The target is a PaaI family thioesterase: MAQEYRTYSPAYCFGCGAENPIGLHLDIEFEEGGVARALFTPQRPHSGYPNMVHGGIVATLLDEVLAQAVYNEREGAVTAKMETTFRRPLEPGETVEVRGWVESIRGRRIVSRGEIRRAEDGALIAEARGVFMSLRGGDTPGQG

The starting antibody Fv, with heavy (H:) and light (L:) chains each numbered sequentially: VH: QVQLQQSGTELKKPGASVKISCKATGYTDTSQGTEWIKQRPGHGLEWIGEIIMSNGKTNYNENFKGKATFTANTSSNTVYMQLSSLTSEDSAVYYCARDGKYSPAGYWGQGTLVTVSA VL: DIVMTQSQKFMSTSVGDRVSVTCKASQNIDDELAWYQEKPGQSPKTLIYSASNRFSGVPDRFTGSASGTDFTLTITNVQSEDLAEYFCQQDDRLPVTFGGGTKLEIK

Structure prediction before any mutation:
């Protein structure tokens, strides 16, 4: 039987929450091996400089898929550190594929990696490495 | 008390393979990793890689890809490392180490000496 | 790969002394550093994890500390049973890497 993966999506999560009126509303799907994946087409409200998606939005897309991949390995983990590398600018209207996966787990420490690639040509837009820590007792889902 | 028991000393000829076992007893969280480490005199300690028994996830040091292969038997709480195409450079003591809930490599096996000679 | 450097391969000390074993990482590894003790004829044992936390059963005379990429294992009130080789190890990034070791001799 294939492993069942699930998304943790608090209603007001900025990344994937269905009820957040200013959220990104990412629709996270899982591939084999627990890889979190979403397609996203940024719009004008996601802009930084004219005709350029804000780096914070790019970072949020990465944080979300990194956290979703971690959730399926360790519930209740929170982001301790995220390193983001921006490779190419992204324009509103350009659809991207966002992917995240767990690289390693050591004790409470989980390292995940992620990439954003332009759907049209596969060009690497940005990538990230995140360090997540499992909460000790009293775990609170969605803190990541 | 967590204890790791490794299989015994191996004497092999070049070109052969060897499979080393590492069995954990006591309280052990199978969702934590088991690491494999090589020790040769004058070369210090070298990380070979790791496996998480509960989900089969592996990471290999690039220097050992194609040389080492990890497998596990969850029901017996045993992890295995196979070394293929042995050469004299593979002669070493090999350790397994189990990560703890809060610490990496908290528990170490007793080591397995592998000697490769013509 | 992150290189872990233990610049002193050998150190000699006396019972009751204070000794410091040093380890330098080639880049920032946060606090993702462990110390191991390998006594003659025995497998390594974990002393310190996360740079400064003692593993269960480790005497409080063993202390880990960090400053930037410089890490120190300090042994106070050295005992004859502390005769061993001491290794540092980072696991911030794969592959996991070890320092070359420091052999502590007790006079």
């Amino acid at each position: 039987m294939a492993q069942e993966y699930r998304t943790y999506s608090p209603a007001y999560c900025f990344g994937c929450g269905a009820e957040n009126p200013i959220g990104l509303h990412l629709d996270i799907e899982f591939e084999e091996g627990g890889v979190a994946r979403a397609l996203f087409t940024p719009q004008r409200p996601h802009s930084g400089y004219p005709n350029m998606v804000h780096g914070g939005i790019v970072a949020t897309l990465l944080d979300e898929v990194l956290a979703q991949a971690v959730y399926n390995e360790r519930e209740g983990a929170v982001t301790a550190k995220m390193e983001t590398t921006f490779r190419r600018p992204l324009e509103p209207g350009e659809t991207v594929e966002v992917r995240g996966w767990v690289e390693s787990i050591r004790g409470r420490r989980i390292v995940s990696r992620g990439e954003i690639r332009r759907a049209e040509d596969g060009a690497l837009i940005a990538e990230a490495r995140g360090v997540f820590m499992s909460l000790r007792g009293g775990d609170t889902p969605g803190q990541g | 008390q967590v204890q790791l028991q490794q299989s015994g000393t191996e004497l092999k000829k070049p070109g052969a393979s060897v499979k080393i076992s590492c069995k954990a007893t006591g309280y052990t969280d199978t969702s934590q990793g088991t690491e494999w480490i090589k020790q040769r005199p004058g070369h210090g300690l070298e990380w070979i890689g790791e496996i998480i028994m509960s989900n089969g996830k592996t990471n290999y040091n690039e220097n050992f890809k194609g040389k080492a292969t990890f497998t596990a038997n969850t029901s017996s709480n045993t992890v295995y490392m196979q070394l293929s195409s042995l050469t004299s450079e593979d002669s070493a003591v090999y350790y397994c180490a189990r990560d703890g809930k809060y610490s990496p490599a908290g528990y170490w096996g007793q080591g397995t000496l592998v000697t490769v000679s013509a | 790969d992150i290189v872990m450097t233990q610049s002193q391969k050998f150190m000699s000390t006396s019972v009751g002394d204070r000794v410091s074993v040093t380890c330098k990482a080639s880049q920032n590894i946060d606090d993702e550093l462990a110390w191991y003790q390998e006594k003659p004829g025995q497998s390594p044992k974990t002393l310190i994890y996360s740079a400064s936390n003692r593993f269960s059963g480790v005497p409080d005379r063993f202390t880990g500390s960090a400053s930037g990429t410089d890490f120190t294992l300090t042994i106070t009130n050295v005992q004859s049973e502390d005769l061993a080789e001491y290794f540092c190890q980072q696991d911030d990034r794969l592959p996991v890497t070890f320092g070359g070791g420091t052999k502590l001799e007790i006079k």

All structures and binding outcomes here are computational predictions, not measurements.

The first variant combines H:Asp99Ser and H:Tyr102Asp in CDR-H3, where the aspartate grazes target Ile105 and Arg106 and the tyrosine rests against target Arg108. The predicted effect is positive, and the variant becomes the reference for further mutations. H:Ser99 packs against Arg106, and H:Asp102 forms a salt bridge with target Arg136. Elsewhere, H:Asp29 pairs with target Arg74, and H:Gly33 gains a backbone hydrogen bond to Ile105. A closer fit to this basic surface may explain the gain.

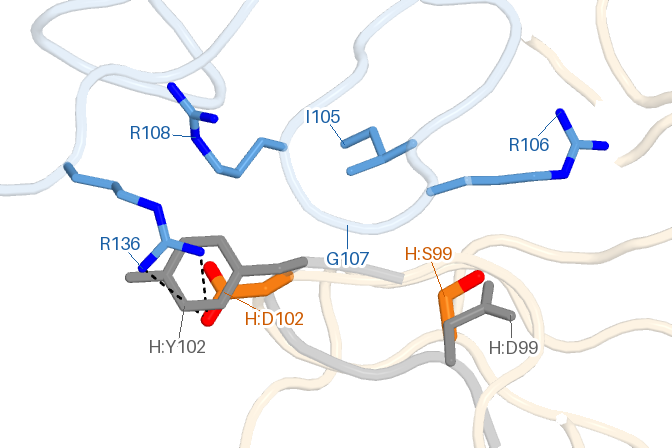
H:Tyr102Asp and H:Asp99Ser, with old side chains gray, new ones orange, and target residues including Arg106, Arg108 and Arg136 blue. Throughout, dashed lines are the polar contacts of just the one model drawn; the text counts only contacts that most of the models share.

In CDR-H2, H:Glu50Asp, H:Asn55Val and H:Lys57Arg alter, respectively, a salt bridge to target Arg106, a hydrogen bond to target Glu73 and a faint contact with target residues 101–103. The variant ranks better and takes over as the reference. H:Asp50 keeps the bridge and H:Val55 meets target Gly33. H:Arg57 lies against target Trp101 and hydrogen-bonds to the target backbone at Gly33 and Val102. Its guanidinium can span several acceptors, which plausibly helps, although no mutation is tested alone.

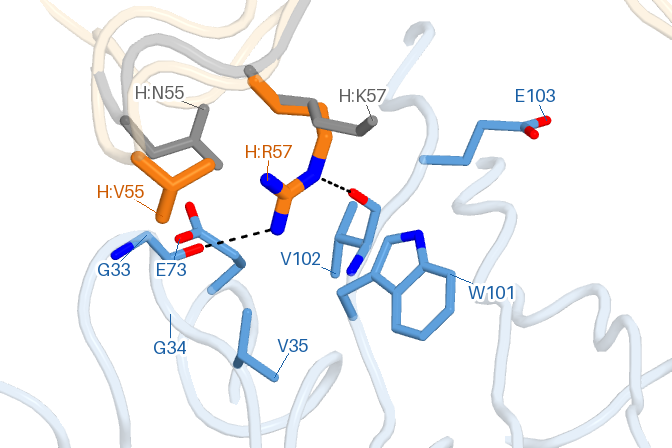
H:Lys57Arg and H:Asn55Val beside target Gly33, Glu73, Trp101 and Val102.

H:Asp29Leu replaces the CDR-H1 partner of target Arg74, while H:Lys101Leu replaces a CDR-H3 lysine that skims target Gly107, Arg108 and Gly137. The pair comes out behind in the prediction and is dropped. Both leucines lie near target Asp139, whose charge neither can complement, and the lost Arg74 salt bridge is a likely cost.

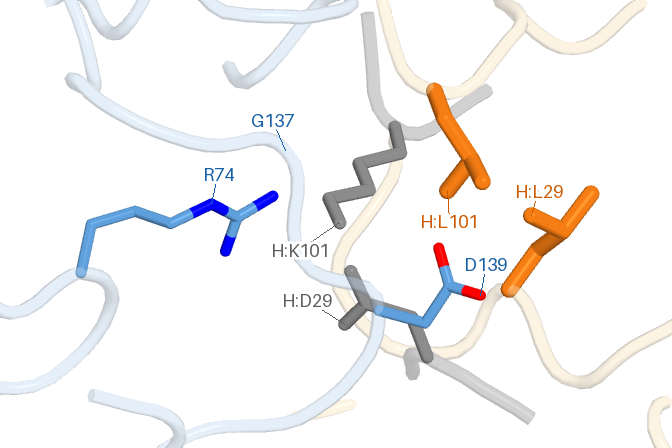
H:Lys101Leu and H:Asp29Leu with target Arg74, Gly137 and Asp139.

H:Asp29Thr and H:Ser31Tyr change the two residues bonded to target Arg74, and H:Ser99Thr enlarges a neighbor of target Arg106. This is computed to be unfavorable, so the reference stands. H:Thr29 and H:Tyr31 reach target Asp139, and H:Thr99 adds a hydrogen bond to the backbone of target Gly107. Arg74 now has tyrosine packing in place of a salt bridge and a hydrogen bond, probably a poor trade.

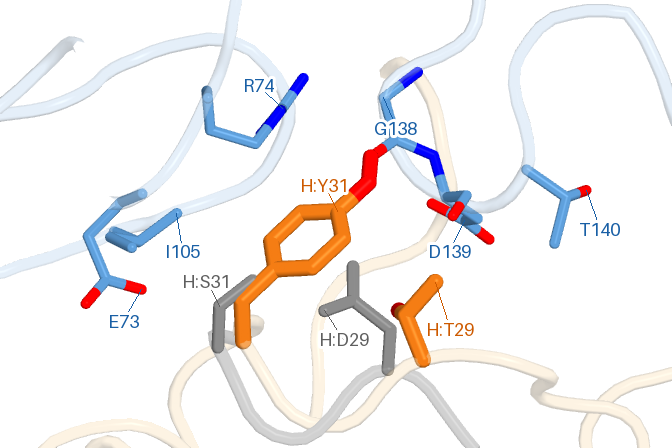
H:Ser31Tyr and H:Asp29Thr near target Glu73, Arg74 and Asp139.

The next variant carries H:Gln32Ser, H:Val55His and L:Arg93Trp. On the target, the CDR-H1 glutamine bonds to the Gly107 backbone, the valine touches Gly33, and the CDR-L3 arginine pairs with Glu83. It ranks far worse than the reference. H:Ser32 turns to target Arg74, H:His55 hydrogen-bonds to target Gly33 and Glu73, and L:Trp93 lies against target Arg129. These contacts apparently cannot replace the glutamine's hold on Gly107 and the Glu83 bridge.

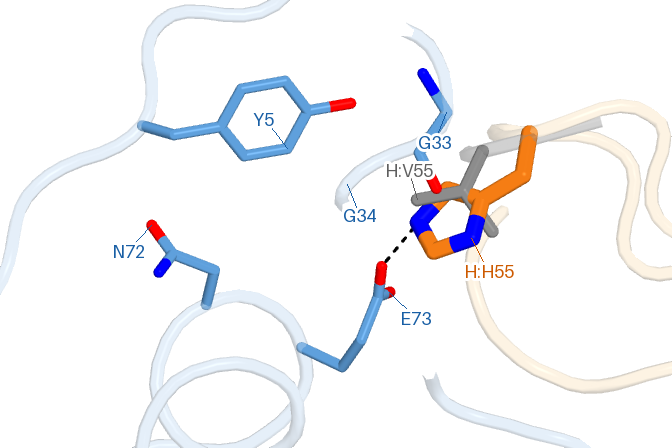
H:Val55His among target Gly33, Asn72 and Glu73.

H:Val55Phe changes the contact with target Gly33, while H:Pro104Phe in CDR-H3 and L:Asp91Asn in CDR-L3 change two residues lying against target Arg106. The predicted effect is negative, and none is kept. H:Phe55 moves onto target Glu73, which loses its hydrogen bond from H:Ser54. H:Phe104 still contacts Arg106, but L:Asn91 does not. Crowding at Glu73 and one less acid near Arg106 could both contribute.

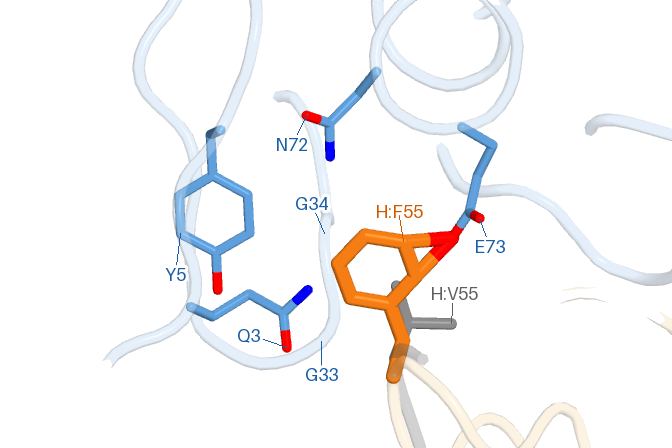
H:Val55Phe with target Tyr5, Gly33 and Glu73.

H:Arg57Val replaces the arginine bonded to target Gly33 and Val102, and L:Glu32Ser and L:Asp92Met replace the CDR-L1 and CDR-L3 acids paired with target Arg109. The variant falls far behind the reference in the prediction. No reliable binding pose emerges, so its contacts cannot be read, but removing polar anchors from both chains is a plausible cause.

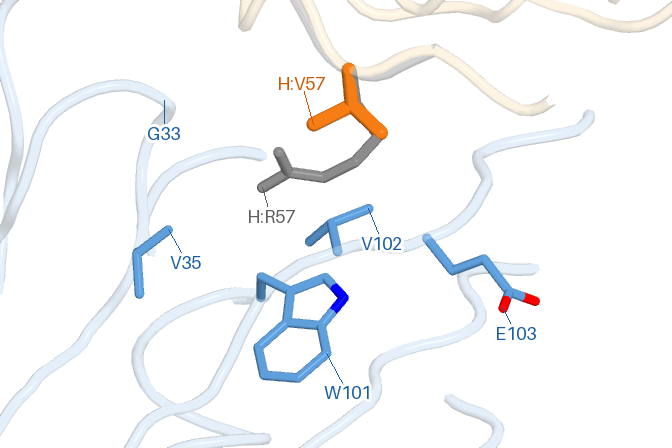
H:Arg57Val laid onto the reference pose, near target Gly33, Trp101 and Val102.

H:Glu35Leu, L:Asp92Asn and L:Arg93Asn neutralize the salt-bridge partners of target Arg106, Arg109 and Glu83, respectively. The set is computed to be strongly unfavorable and is discarded. H:Leu35 makes no stable contact, L:Asn92 retains only a backbone hydrogen bond to target Arg129, and L:Asn93 brushes target Arg113. H:Asp50 also loses Arg106. Although L:Asp91 gains a bridge there, the net loss of charge pairing probably dominates.

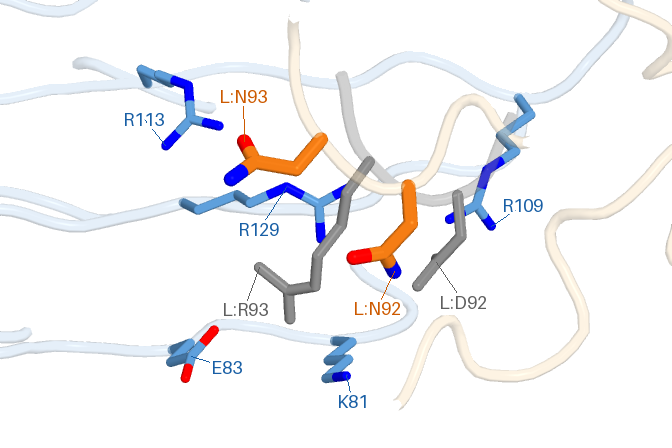
L:Arg93Asn and L:Asp92Asn facing target Glu83, Arg109, Arg113 and Arg129.

H:Gln32Ser and H:Asn59Tyr replace residues that hydrogen-bond to the target backbone at Gly107 and Glu103, while H:Ile52Val trims a CDR-H2 contact with target Ser104. This variant ranks much worse than the reference. H:Val52 keeps its packing and adds target Ile105, but H:Ser32 again switches to target Arg74, H:Tyr59 finds no lasting partner, and H:Arg57 releases target Gly33. The missing bonds to the target backbone seem the likeliest explanation.

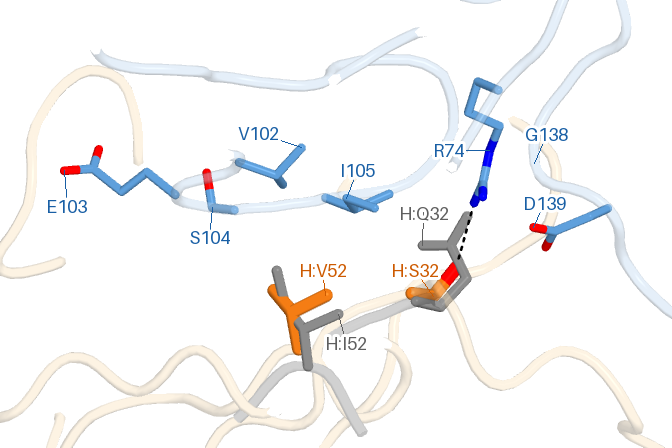
H:Ile52Val and H:Gln32Ser with target Arg74, Ser104 and Ile105.

H:Arg57Ile puts a branched hydrocarbon where arginine contacts target Gly33, Trp101 and Val102, and H:Ser99Gln lengthens the residue against target Arg106. The predicted effect is strongly negative, leaving the reference unchanged. The complex has no dependable pose. Isoleucine cannot supply arginine's hydrogen bonds, and glutamine may be too large, but both reasons are inferences.

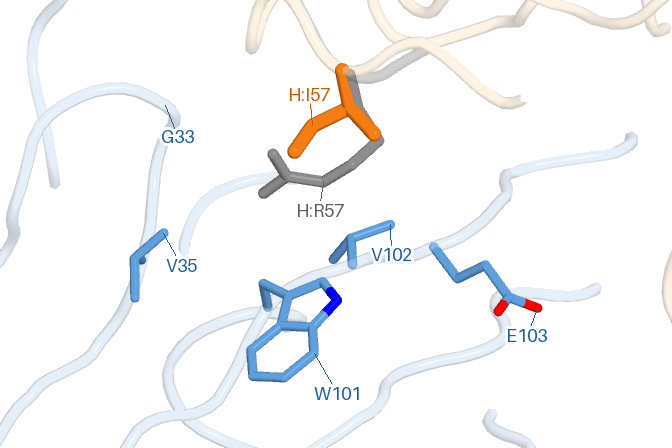
H:Arg57Ile overlaid on the reference pose beside target Gly33, Trp101 and Val102.

H:Arg57Leu revisits that arginine, together with H:Gly33Ser at the backbone contact with target Ile105 and H:Ser103Thr at a glancing contact with target Gly107. The variant ranks far worse and is set aside. Its placement on the target is also uncertain. Every aliphatic replacement of H:Arg57 shares this result, which points to the arginine without isolating it.

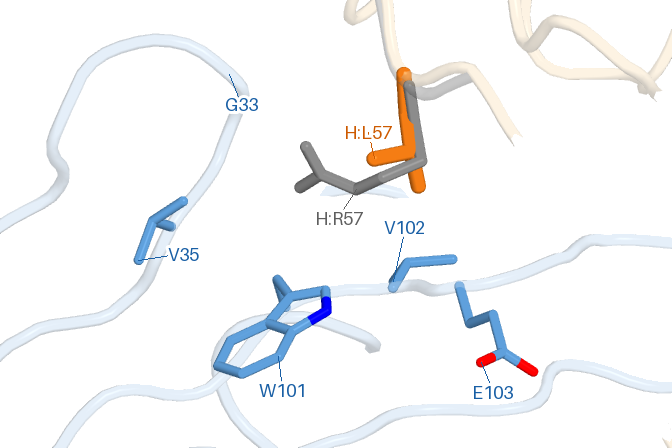
H:Arg57Leu placed on the reference pose with target Gly33, Trp101 and Val102.

H:Asp50Glu restores the original salt-bridge partner of target Arg106, H:Pro104Gln replaces a proline touching the same arginine, and H:Gly106Lys adds a side chain at a CDR-H3 position without regular contact. The variant comes out ahead in the prediction and becomes the reference. H:Glu50 keeps the bridge, and H:Gln104 packs against both Arg106 and target Arg109. L:Asp91 gains a bridge to Arg106, while L:Asp92 loses a backbone hydrogen bond to Arg109. Fuller enclosure of Arg106 may outweigh the like charge that H:Lys106 brings close to it.

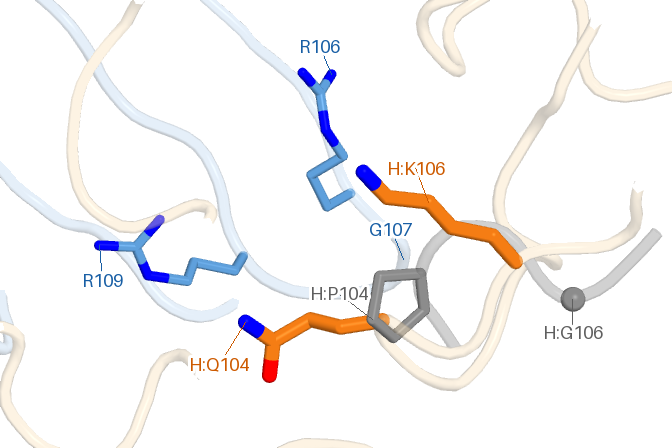
H:Pro104Gln and H:Gly106Lys around target Arg106, Gly107 and Arg109.

H:Gly33Ser returns at the backbone bond to target Ile105, now with H:Ser103Asp, where serine skirts target residues 106–108, and L:Phe55His, at a CDR-L2 position with no persistent contact. The predicted effect is about neutral, and the reference is retained. H:Ser33 keeps the bond and adds another to Ile105, while the other two sites stay peripheral. Serine thus appears tolerated, strengthening the suspicion against H:Arg57Leu in the earlier combination.

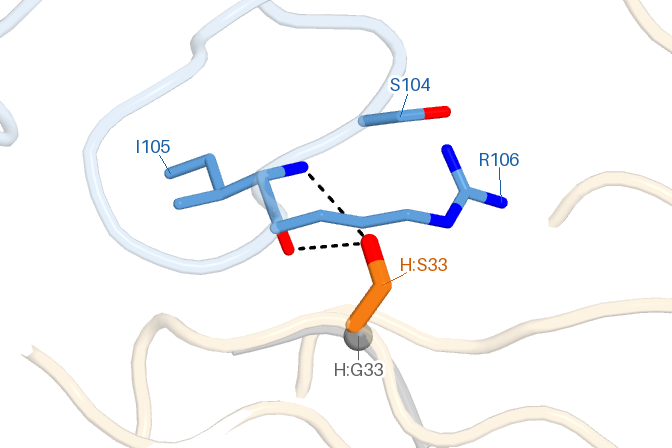
H:Gly33Ser next to target Ser104, Ile105 and Arg106.

H:Ser99Leu adds bulk against target Arg106, and H:Lys101Asp reverses a charge at the fringe of target Gly107 and Arg108. The pair is computed to be highly unfavorable and is not adopted. Both positions keep similar contacts, yet H:Glu35 and H:Gln104 stop packing against Arg106, and H:Arg57 loses its bond to target Gly33. Leucine may distort the pocket around Arg106, though the charge reversal could also matter.

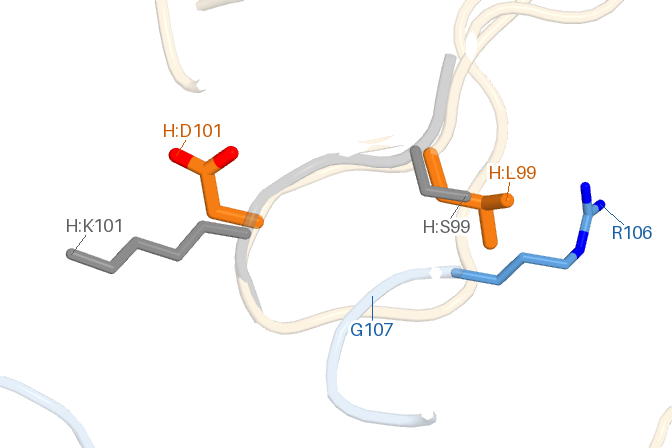
H:Lys101Asp and H:Ser99Leu beside target Arg106 and Gly107.

H:Ser31Trp replaces a hydrogen-bond partner of target Arg74, and H:Lys106Gln removes the positive charge near target Arg106. The variant ranks worse than the reference. H:Trp31 lies against target Asn72 and Glu73, and H:Gln106 packs against Arg106 while H:Glu35 ceases to. Any relief of repulsion seems too small to offset that change and the lost Arg74 bond.

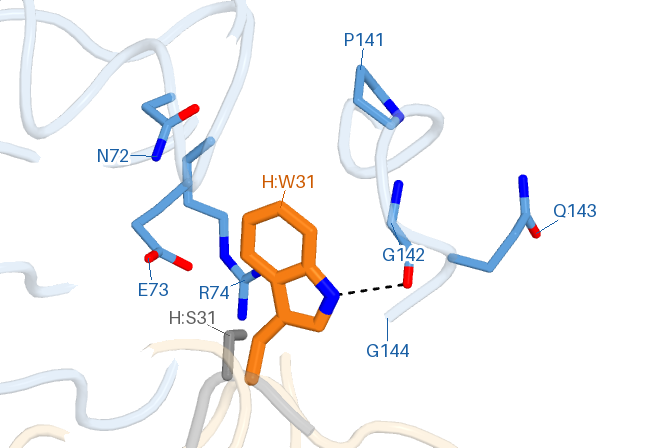
H:Ser31Trp with target Asn72, Glu73 and Arg74.

H:Gln32Asp, H:Ser54Pro and H:Asn59Arg alter hydrogen bonds to the target's Gly107 backbone, Glu73 and Glu103 backbone, respectively. The prediction puts this variant far behind the reference. H:Asp32 keeps a bond to Gly107 but not the packing, and H:Pro54 only brushes target Gln3 and Glu73. H:Arg59 trades its backbone bond for a salt bridge with Glu103, but sits near target Arg113. That repulsion and the lost hydrogen bonds probably outweigh the new bridge.

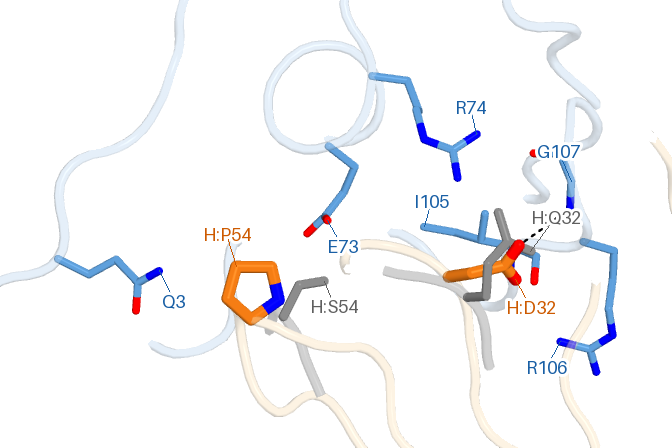
H:Gln32Asp and H:Ser54Pro near target Gln3, Glu73 and Gly107.

The best design carries H:Asn55Val, H:Lys57Arg, H:Asp99Ser, H:Tyr102Asp, H:Pro104Gln and H:Gly106Lys. It ranks far better than the start, with a confidently predicted interface: VH: QVQLQQSGTELKKPGASVKISCKATGYTDTSQGTEWIKQRPGHGLEWIGEIIMSVGRTNYNENFKGKATFTANTSSNTVYMQLSSLTSEDSAVYYCARSGKDSQAKYWGQGTLVTVSA VL: DIVMTQSQKFMSTSVGDRVSVTCKASQNIDDELAWYQEKPGQSPKTLIYSASNRFSGVPDRFTGSASGTDFTLTITNVQSEDLAEYFCQQDDRLPVTFGGGTKLEIK

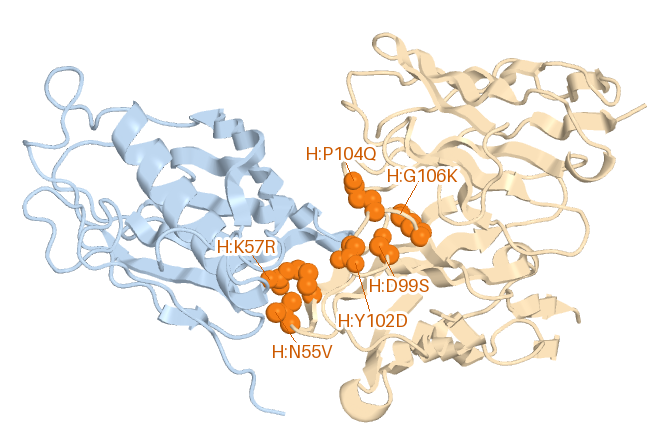
The whole final complex, with the target pale blue, the binder pale orange and side chains that differ from the start as orange spheres.

The predictions favor a binder that surrounds the target's arginines with acids: H:Glu35, H:Glu50 and L:Asp91 for Arg106, L:Glu32 and L:Asp92 for Arg109, L:Asp92 again for Arg129, and H:Asp29, assisted by H:Ser31, for Arg74. L:Asp30 and L:Arg93 extend the charge pairing to target Lys81 and Glu83. Beside Arg106, the preferred combination includes a small serine at H:99 and a glutamine at H:104.

They also favor hydrogen bonds to the target backbone, from H:Gln32 to Gly107, the H:Gly33 main chain to Ile105, H:Asn59 to Glu103, and H:Arg57 to Gly33 and Val102. H:Ser54 adds a hydroxyl for target Glu73.

Because the mutations come in groups, preferences at single positions remain inferences. The predictions nevertheless argue against aliphatic residues at H:57, shorter side chains at H:32, larger ones at H:59 or H:99, aromatic rings at H:31 or H:55, and neutralizing the residues in the salt bridges above.